# Designing a minibinder against a bacterial response regulator

A loop proline sits in the middle of this site on a bacterial response regulator, next to a helix that mixes hydrophobic side chains with arginines. The binder facing it has 66 residues.

Target sequence: MAESPHVLIVDDSARMVALLKRWLERADFRVTGVTTIQEAFAFLDNHVTDWVITDVMLPTGDGMDILERARVQQPGAKVVVMTAFGSQATRQRALSLGAYAFLSKPFSSQALLAILTRSADAADSS

Starting binder: PNFDYAISKADTKEAFLKVYNLILNEAKEKGDEDAIAMMKKYFEIVKDASVERRKNLLQFMSDLLD

In silico complex, binder last:
Amino acid sequence: MAESPHVLIVDDSARMVALLKRWLERADFRVTGVTTIQEAFAFLDNHVTDWVITDVMLPTGDGMDILERARVQQPGAKVVVMTAFGSQATRQRALSLGAYAFLSKPFSSQALLAILTRSADAADSS
Amino acid sequence: PNFDYAISKADTKEAFLKVYNLILNEAKEKGDEDAIAMMKKYFEIVKDASVERRKNLLQFMSDLLD
């Protein structure tokens, strides 16, 4: 029996983590939420995930480092990068590092779920 | 309360502000201080942005209270 897909959420706002967790659990994802880059690194080093959703701008570090760590530790995982303050340059850097998608905060639950439930074309066309 | 109709009609800055305050007041009535703070943060980011960005905020706010 296949297990539900797992998502690691990394955002320094506990409320944002709780919101995204609620949205994804309602859609039958298994979810782990963390609020620091150190917790994200520990998870990626010790546990398997199918998805990573990370903020770029963390008080504890740079979410691009989480993207890069995931590429090394869990090359099968798809990484979604989110930020309130993204530029075109930030988007291009995330995609060049292998991000699956890029989301500008704020976004709806429908926008997030569309990315996680479609294998092609999702966030790049928005 | 369902805000979908009001969000769909929020095509001007005036309509956007009315719907923003409607949803914000719902958060205040619930006493959801974390939601209120988050709504105000993202309002400052998108208040002068495109219609699409502003409607994304309103939908996010609605989802936050759901």

Structures and outcomes here are computed, not measured, with each effect coming from a comparison of predicted interfaces.

That proline is target Pro106, and at the start binder Tyr42, Leu57 and Phe60 lie against it. The neighbouring target helix presents Arg15, Met16, Leu19, Arg22, Trp23 and Arg26. The binder meets this surface mainly with its third and fourth helices. Each mutant is made from the running best and compared with it, and all mutations are in the binder.

## Proline 1 to methionine and alanine 49 to lysine

Against the running best, here the starting design, this pair is predicted to bind more strongly. Both positions lie in loops, and neither keeps a contact with the target before or after. Elsewhere, binder Leu64 loses touch with target Leu19, so the contacts don't explain the gain. Both mutations carry forward.

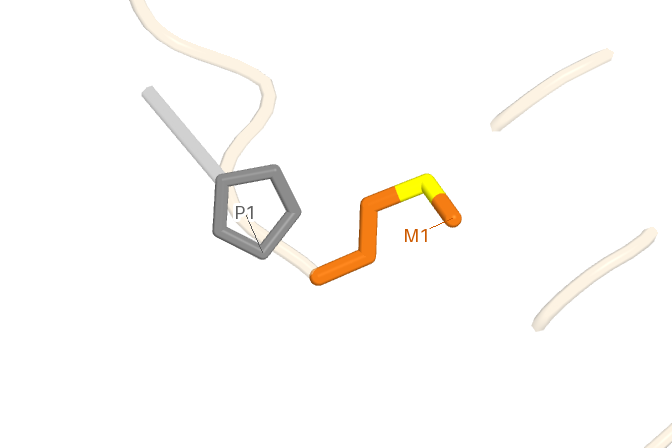
Proline 1 to methionine, old side chain gray and new one orange, with no target residue (blue in close-ups) near enough to draw. Each close-up shows one of several predicted models, with close polar atoms joined by dashes; a bond that most other predictions lack is treated as absent in the text.

## Leucine 64 to phenylalanine

This mutant shows a large loss of predicted affinity. Near the end of helix 4, either residue rests against target Arg15 and hydrogen-bonds to it through the backbone. However, binder Met38 comes away from target Arg15 and Met16, which suggests that the larger ring crowds a shared corner of the interface. Leu64 stays.

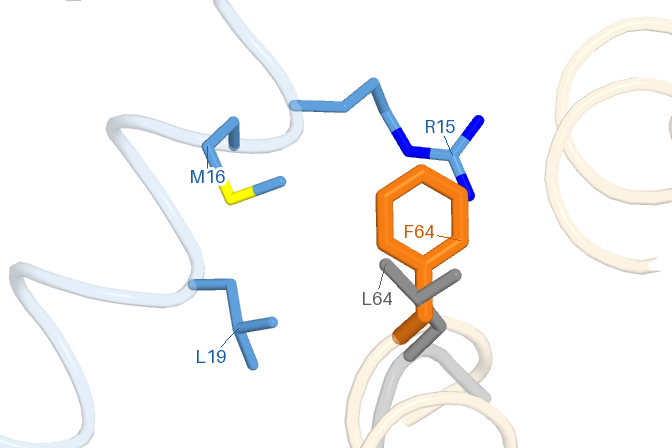
Leucine 64 to phenylalanine, with target Arg15, Met16 and Leu19.

## Aspartate 34 to serine and methionine 38 to serine

The double mutation is a large predicted loss for binding. Position 34, in helix 3, only grazes target Arg15 either way. One turn along, Met38 lies across target Arg15 and Met16, whereas Ser38 makes no lasting contact. Removing that long hydrophobic side chain is the likelier cause, though the pair doesn't isolate it. Neither is kept.

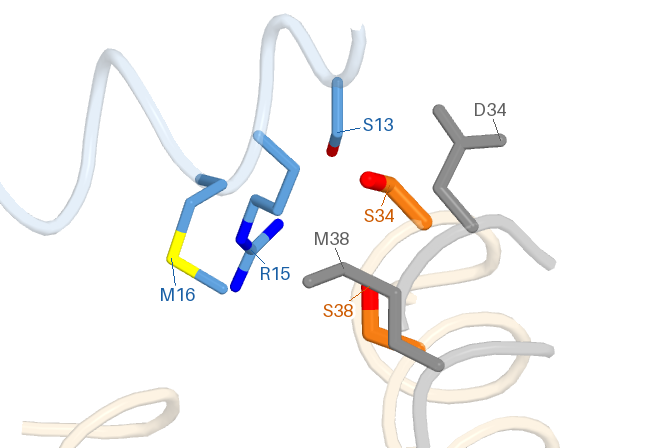
Aspartate 34 and methionine 38 to serine, with target Ser13, Arg15 and Met16.

## Tyrosine 42 to isoleucine and aspartate 63 to glutamine

This binder is expected to be far looser than the running best. Tyr42 in helix 3 spans target Met16, Ala84, Lys105 and Pro106, while Asp63 in helix 4 hydrogen-bonds to target Trp23 and, through its backbone, Arg22. The mutant cannot be placed reliably, so its contacts are unknown. Isoleucine may lack the ring's reach, or glutamine may fit poorly beside Trp23. Both are dropped.

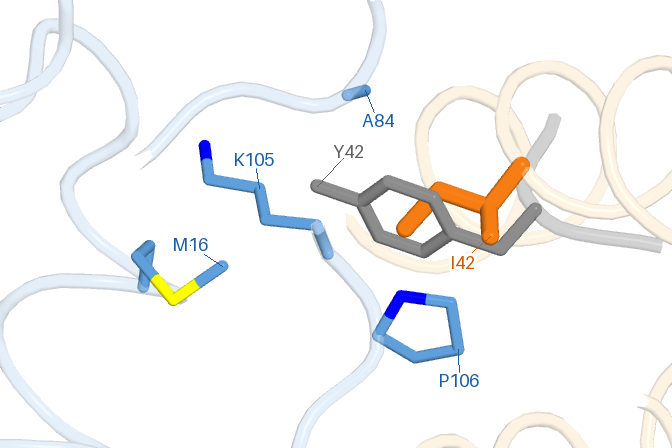
Tyrosine 42 to isoleucine, with target Met16, Ala84, Lys105 and Pro106.

## Methionine 38 to asparagine

Once this mutation is made, the binder is predicted to grip far more loosely than the running best. No trustworthy bound structure emerges, but this time position 38 is changed alone. A short polar amide is presumably a poor substitute for methionine against target Met16 and the hydrocarbon stretch of Arg15. Met38 stays.

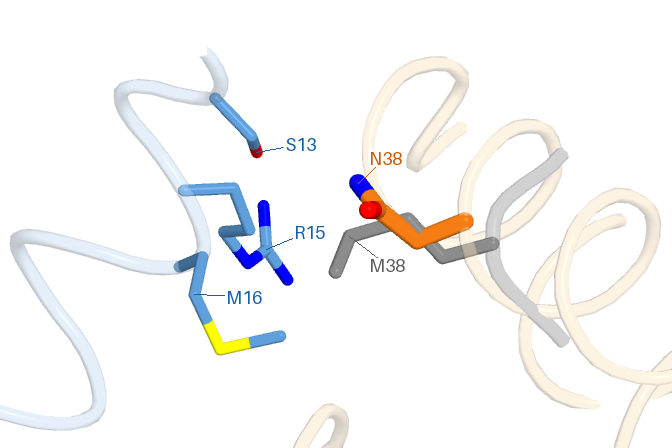
Methionine 38 to asparagine, with target Ser13, Arg15 and Met16.

## Alanine 6 to leucine

The computed verdict is a loss. Position 6 is in helix 1, and neither side chain engages the target. Even so, binder Ile45 leaves target Ala84, and binder Asp63 loses its hydrogen bond to target Trp23. The extra bulk may shift the binder's helices enough to disturb the interface from a distance. Ala6 stays.

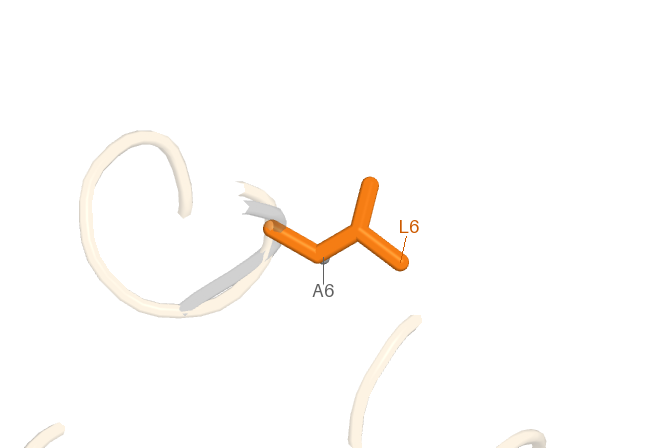
Alanine 6 to leucine, with the old binder overlaid on the new pose and no target residue near enough to draw.

## Asparagine 56 to alanine

Compared with the running best, predicted binding is stronger. Asn56, in helix 4, only brushes target Pro106 and Ser108. Ala56 settles against target Phe107, and binder Gln59 gains contact with Ser108. Alanine is small and favors helices, so it plausibly lets helix 4 sit more snugly on this loop without burying a polar amide. The mutation carries forward.

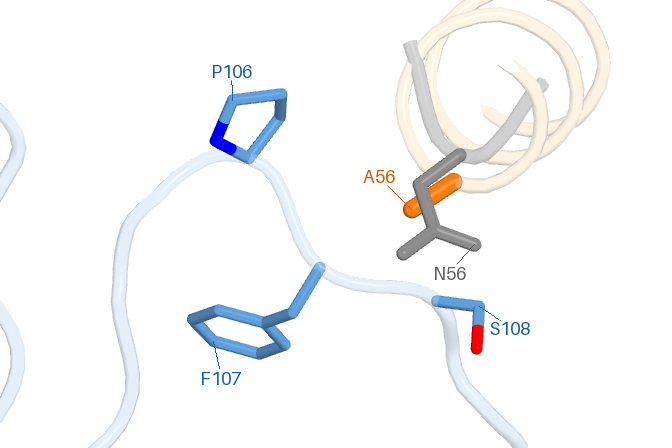
Asparagine 56 to alanine, with target Pro106, Phe107 and Ser108.

## Methionine 38 to asparagine and valine 46 to phenylalanine

Predicted affinity falls sharply for this mutant. In helix 3 of the running best, Met38 covers target Arg15 and Met16, and Val46 touches target Pro106. The mutant has no dependable placement. Since Asn38 is already very damaging alone, this says little about phenylalanine at 46. Neither is kept.

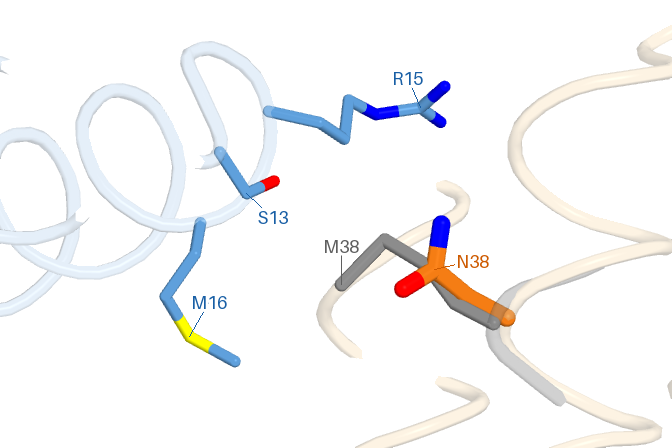
Methionine 38 to asparagine, overlaid on the earlier pose, with target Ser13, Arg15 and Met16.

## Aspartate 34 to threonine and glutamine 59 to serine

This pair is a predicted gain for binding. Thr34 rests against target Arg15, which Asp34 only skims, while Ser59 retains just a trace of Gln59's contact with target Ser108. Threonine's methyl group may offer the arginine more than a poorly placed charge does, but either mutation could be responsible. Both carry forward.

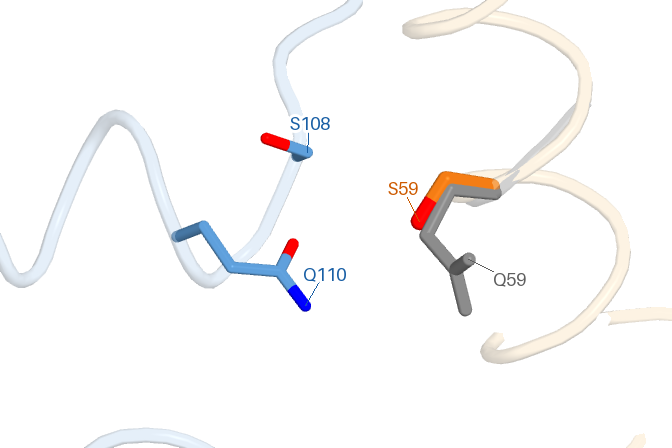
Glutamine 59 to serine, with target Ser108 and Gln110.

## Alanine 35 to tyrosine and aspartate 63 to leucine

The prediction is a much looser binder than the running best. Ala35 in helix 3 lies just within reach of target Arg15, and Asp63 hydrogen-bonds to target Trp23. The mutant's bound position is too uncertain to read. Leucine's side chain cannot accept a hydrogen bond, and tyrosine may crowd the arginine, so either could hurt. Both are dropped.

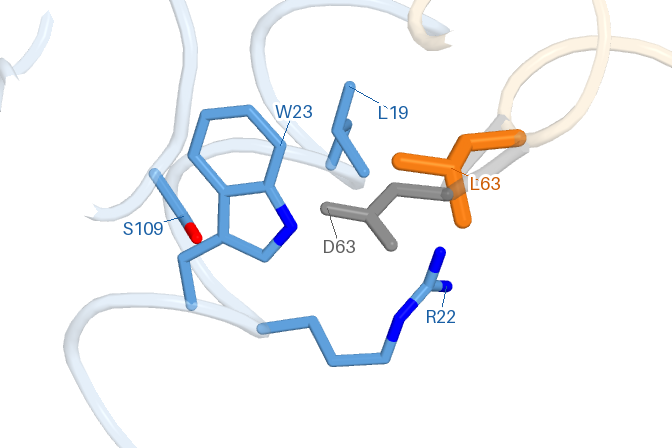
Aspartate 63 to leucine, with target Leu19, Arg22, Trp23 and Ser109.

## Serine 59 to aspartate and phenylalanine 60 to tyrosine

With these helix 4 mutations, the modelled grip is far looser. Asp59 makes fuller contact with target Ser108, and Tyr60 keeps phenylalanine's partners, target Met16, Leu19 and Pro106. Binder Met38, however, loses Met16. A hydroxyl in this hydrophobic patch could be costly to bury, although the new charge at 59 may also contribute. Neither is kept.

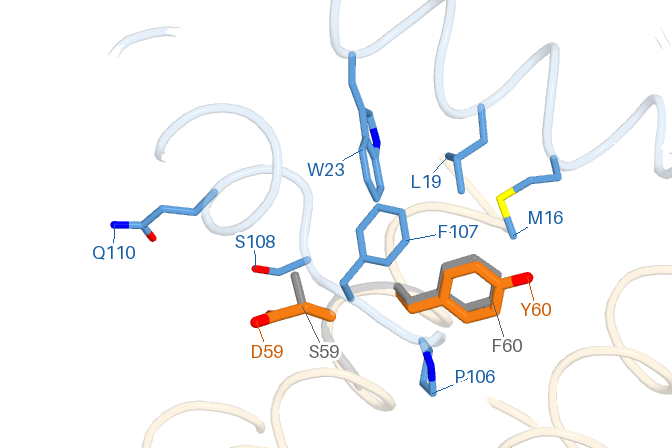
Serine 59 to aspartate and phenylalanine 60 to tyrosine, with target residues including Met16, Leu19, Pro106 and Ser108.

## Leucine 57 to glutamine and leucine 64 to isoleucine

The predicted verdict is a large loss. Gln57 in helix 4 still meets target Pro106, and Ile64 keeps its contacts with target Arg15 while adding Leu19, so the contacts alone don't account for it. A polar amide against proline's nonpolar ring is one suspect, and isoleucine's branching close to the helix backbone is another. Both leucines stay.

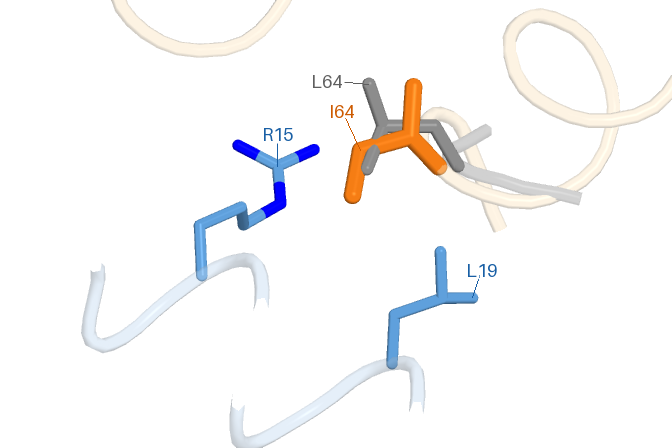
Leucine 64 to isoleucine, with target Arg15 and Leu19.

## Arginine 53 to asparagine and leucine 64 to tyrosine

Next to the running best, this mutant is predicted to bind far more weakly. Arg53 in helix 4 hydrogen-bonds to the backbone of target Lys105, while the shorter Asn53 holds no contact. Tyr64 gives up leucine's backbone hydrogen bond and only grazes target Arg15 and Leu19. Binder Met38 also loses Arg15, and both it and Tyr42 lose target Met16. Both mutations may contribute, and neither is kept.

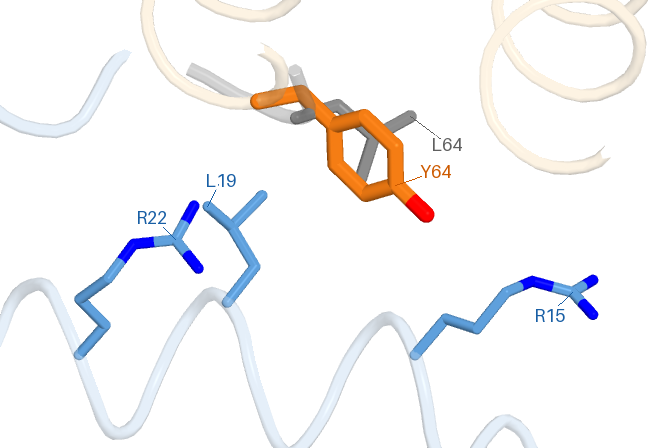
Leucine 64 to tyrosine, with target Arg15, Leu19 and Arg22.

## Aspartate 32 to glutamate and isoleucine 45 to methionine

This mutant brings a steep drop in predicted affinity. Asp32, in a loop, forms a salt bridge with target Arg15, and Ile45 in helix 3 sits against target Ala84. No reliable complex is predicted for the mutant. Charge and hydrophobicity are preserved, so length or shape probably matters at one or both positions. Both mutations are dropped.

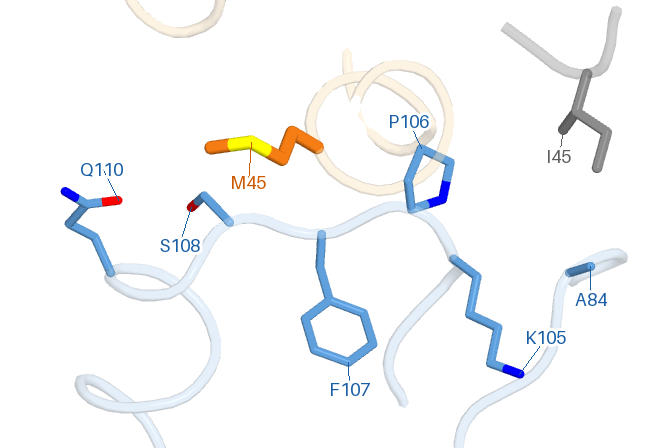
Isoleucine 45 to methionine, overlaid on the earlier pose, with target residues including Ala84, Lys105 and Pro106.

## Serine 59 to histidine and leucine 64 to tyrosine

This pair is a heavy loss for modelled binding. His59, like serine, hardly reaches target Ser108, and Tyr64 here keeps leucine's contacts with target Arg15. Yet binder Thr34 loses Arg15, and Met38 loses both Arg15 and Met16. The resemblance to the Phe64 mutant points to the ring at 64, without clearing histidine. Neither is kept.

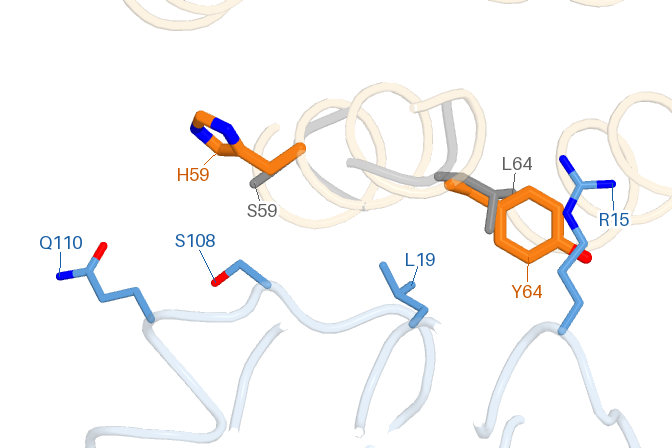
Serine 59 to histidine and leucine 64 to tyrosine, with target Arg15, Leu19, Ser108 and Gln110.

## Leucine 57 to methionine and aspartate 63 to glutamate

This binder is expected to be looser than the running best. Met57 stays on target Pro106, and Glu63 keeps aspartate's contacts while adding packing and hydrogen bonds to target Ser109. Meanwhile, binder Ile45 leaves target Ala84, and Ala56 leaves target Phe107. The longer side chains may lift the binder off those loops, costing more than the new bonds return. Both are dropped.

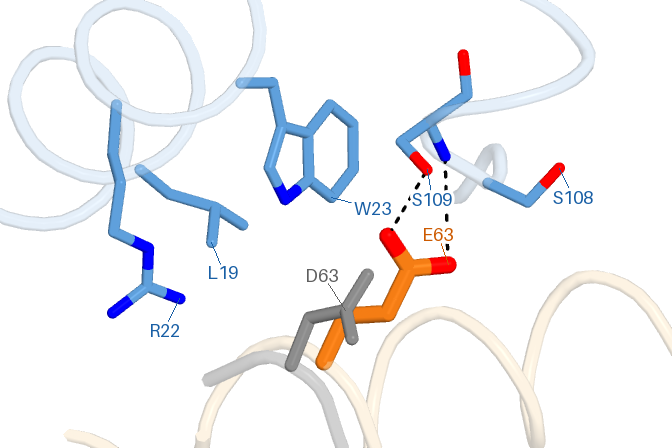
Aspartate 63 to glutamate, with target residues including Arg22, Trp23 and Ser109.

## The final design and what this target wants

The overall best combines proline 1 to methionine, aspartate 34 to threonine, alanine 49 to lysine, asparagine 56 to alanine and glutamine 59 to serine. It is predicted to bind far better than the start, with a confidently modelled interface.

Final binder: MNFDYAISKADTKEAFLKVYNLILNEAKEKGDETAIAMMKKYFEIVKDKSVERRKALLSFMSDLLD

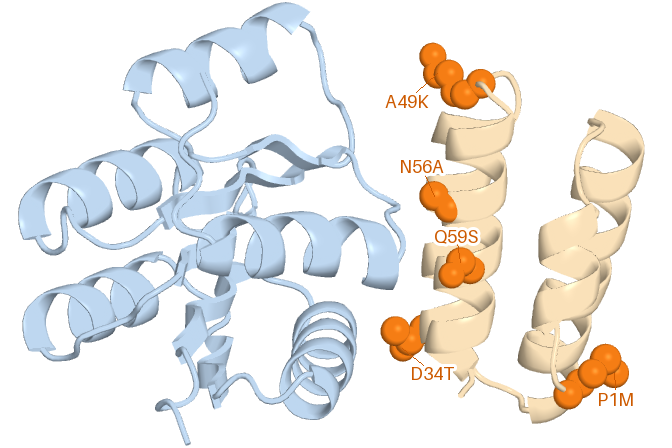
The final complex, with the target pale blue, the binder pale orange and side chains that differ from the start as orange spheres.

The predictions favor a hydrophobic centre over target Met16, Leu19 and Pro106, supplied by binder Met38, Tyr42, Val46, Leu57 and Phe60, with Ile45 alongside on target Ala84. Single mutations give the clearest preferences: long, nonpolar methionine at 38, small alanine at 56 against target Phe107, and leucine over an aromatic ring at 64.

Around that centre, the favored design keeps polar anchors. Binder Asp32 pairs with target Arg15, Arg53 with the Lys105 backbone, Asp63 with Trp23 and Arg22, and Asp66 with Arg22. Threonine at 34 and serine at 59 are favored together.

The predictions argue against short polar residues at 38, rings at 64 and extra bulk at 6. Added polarity at 57 or 60, removing the ring at 42, shortening 53 and lengthening 32, 45 or 63 also look risky, though that evidence comes only from paired mutations. Judge each mutation across the whole interface, because a new contact in one place can come with lost packing in another.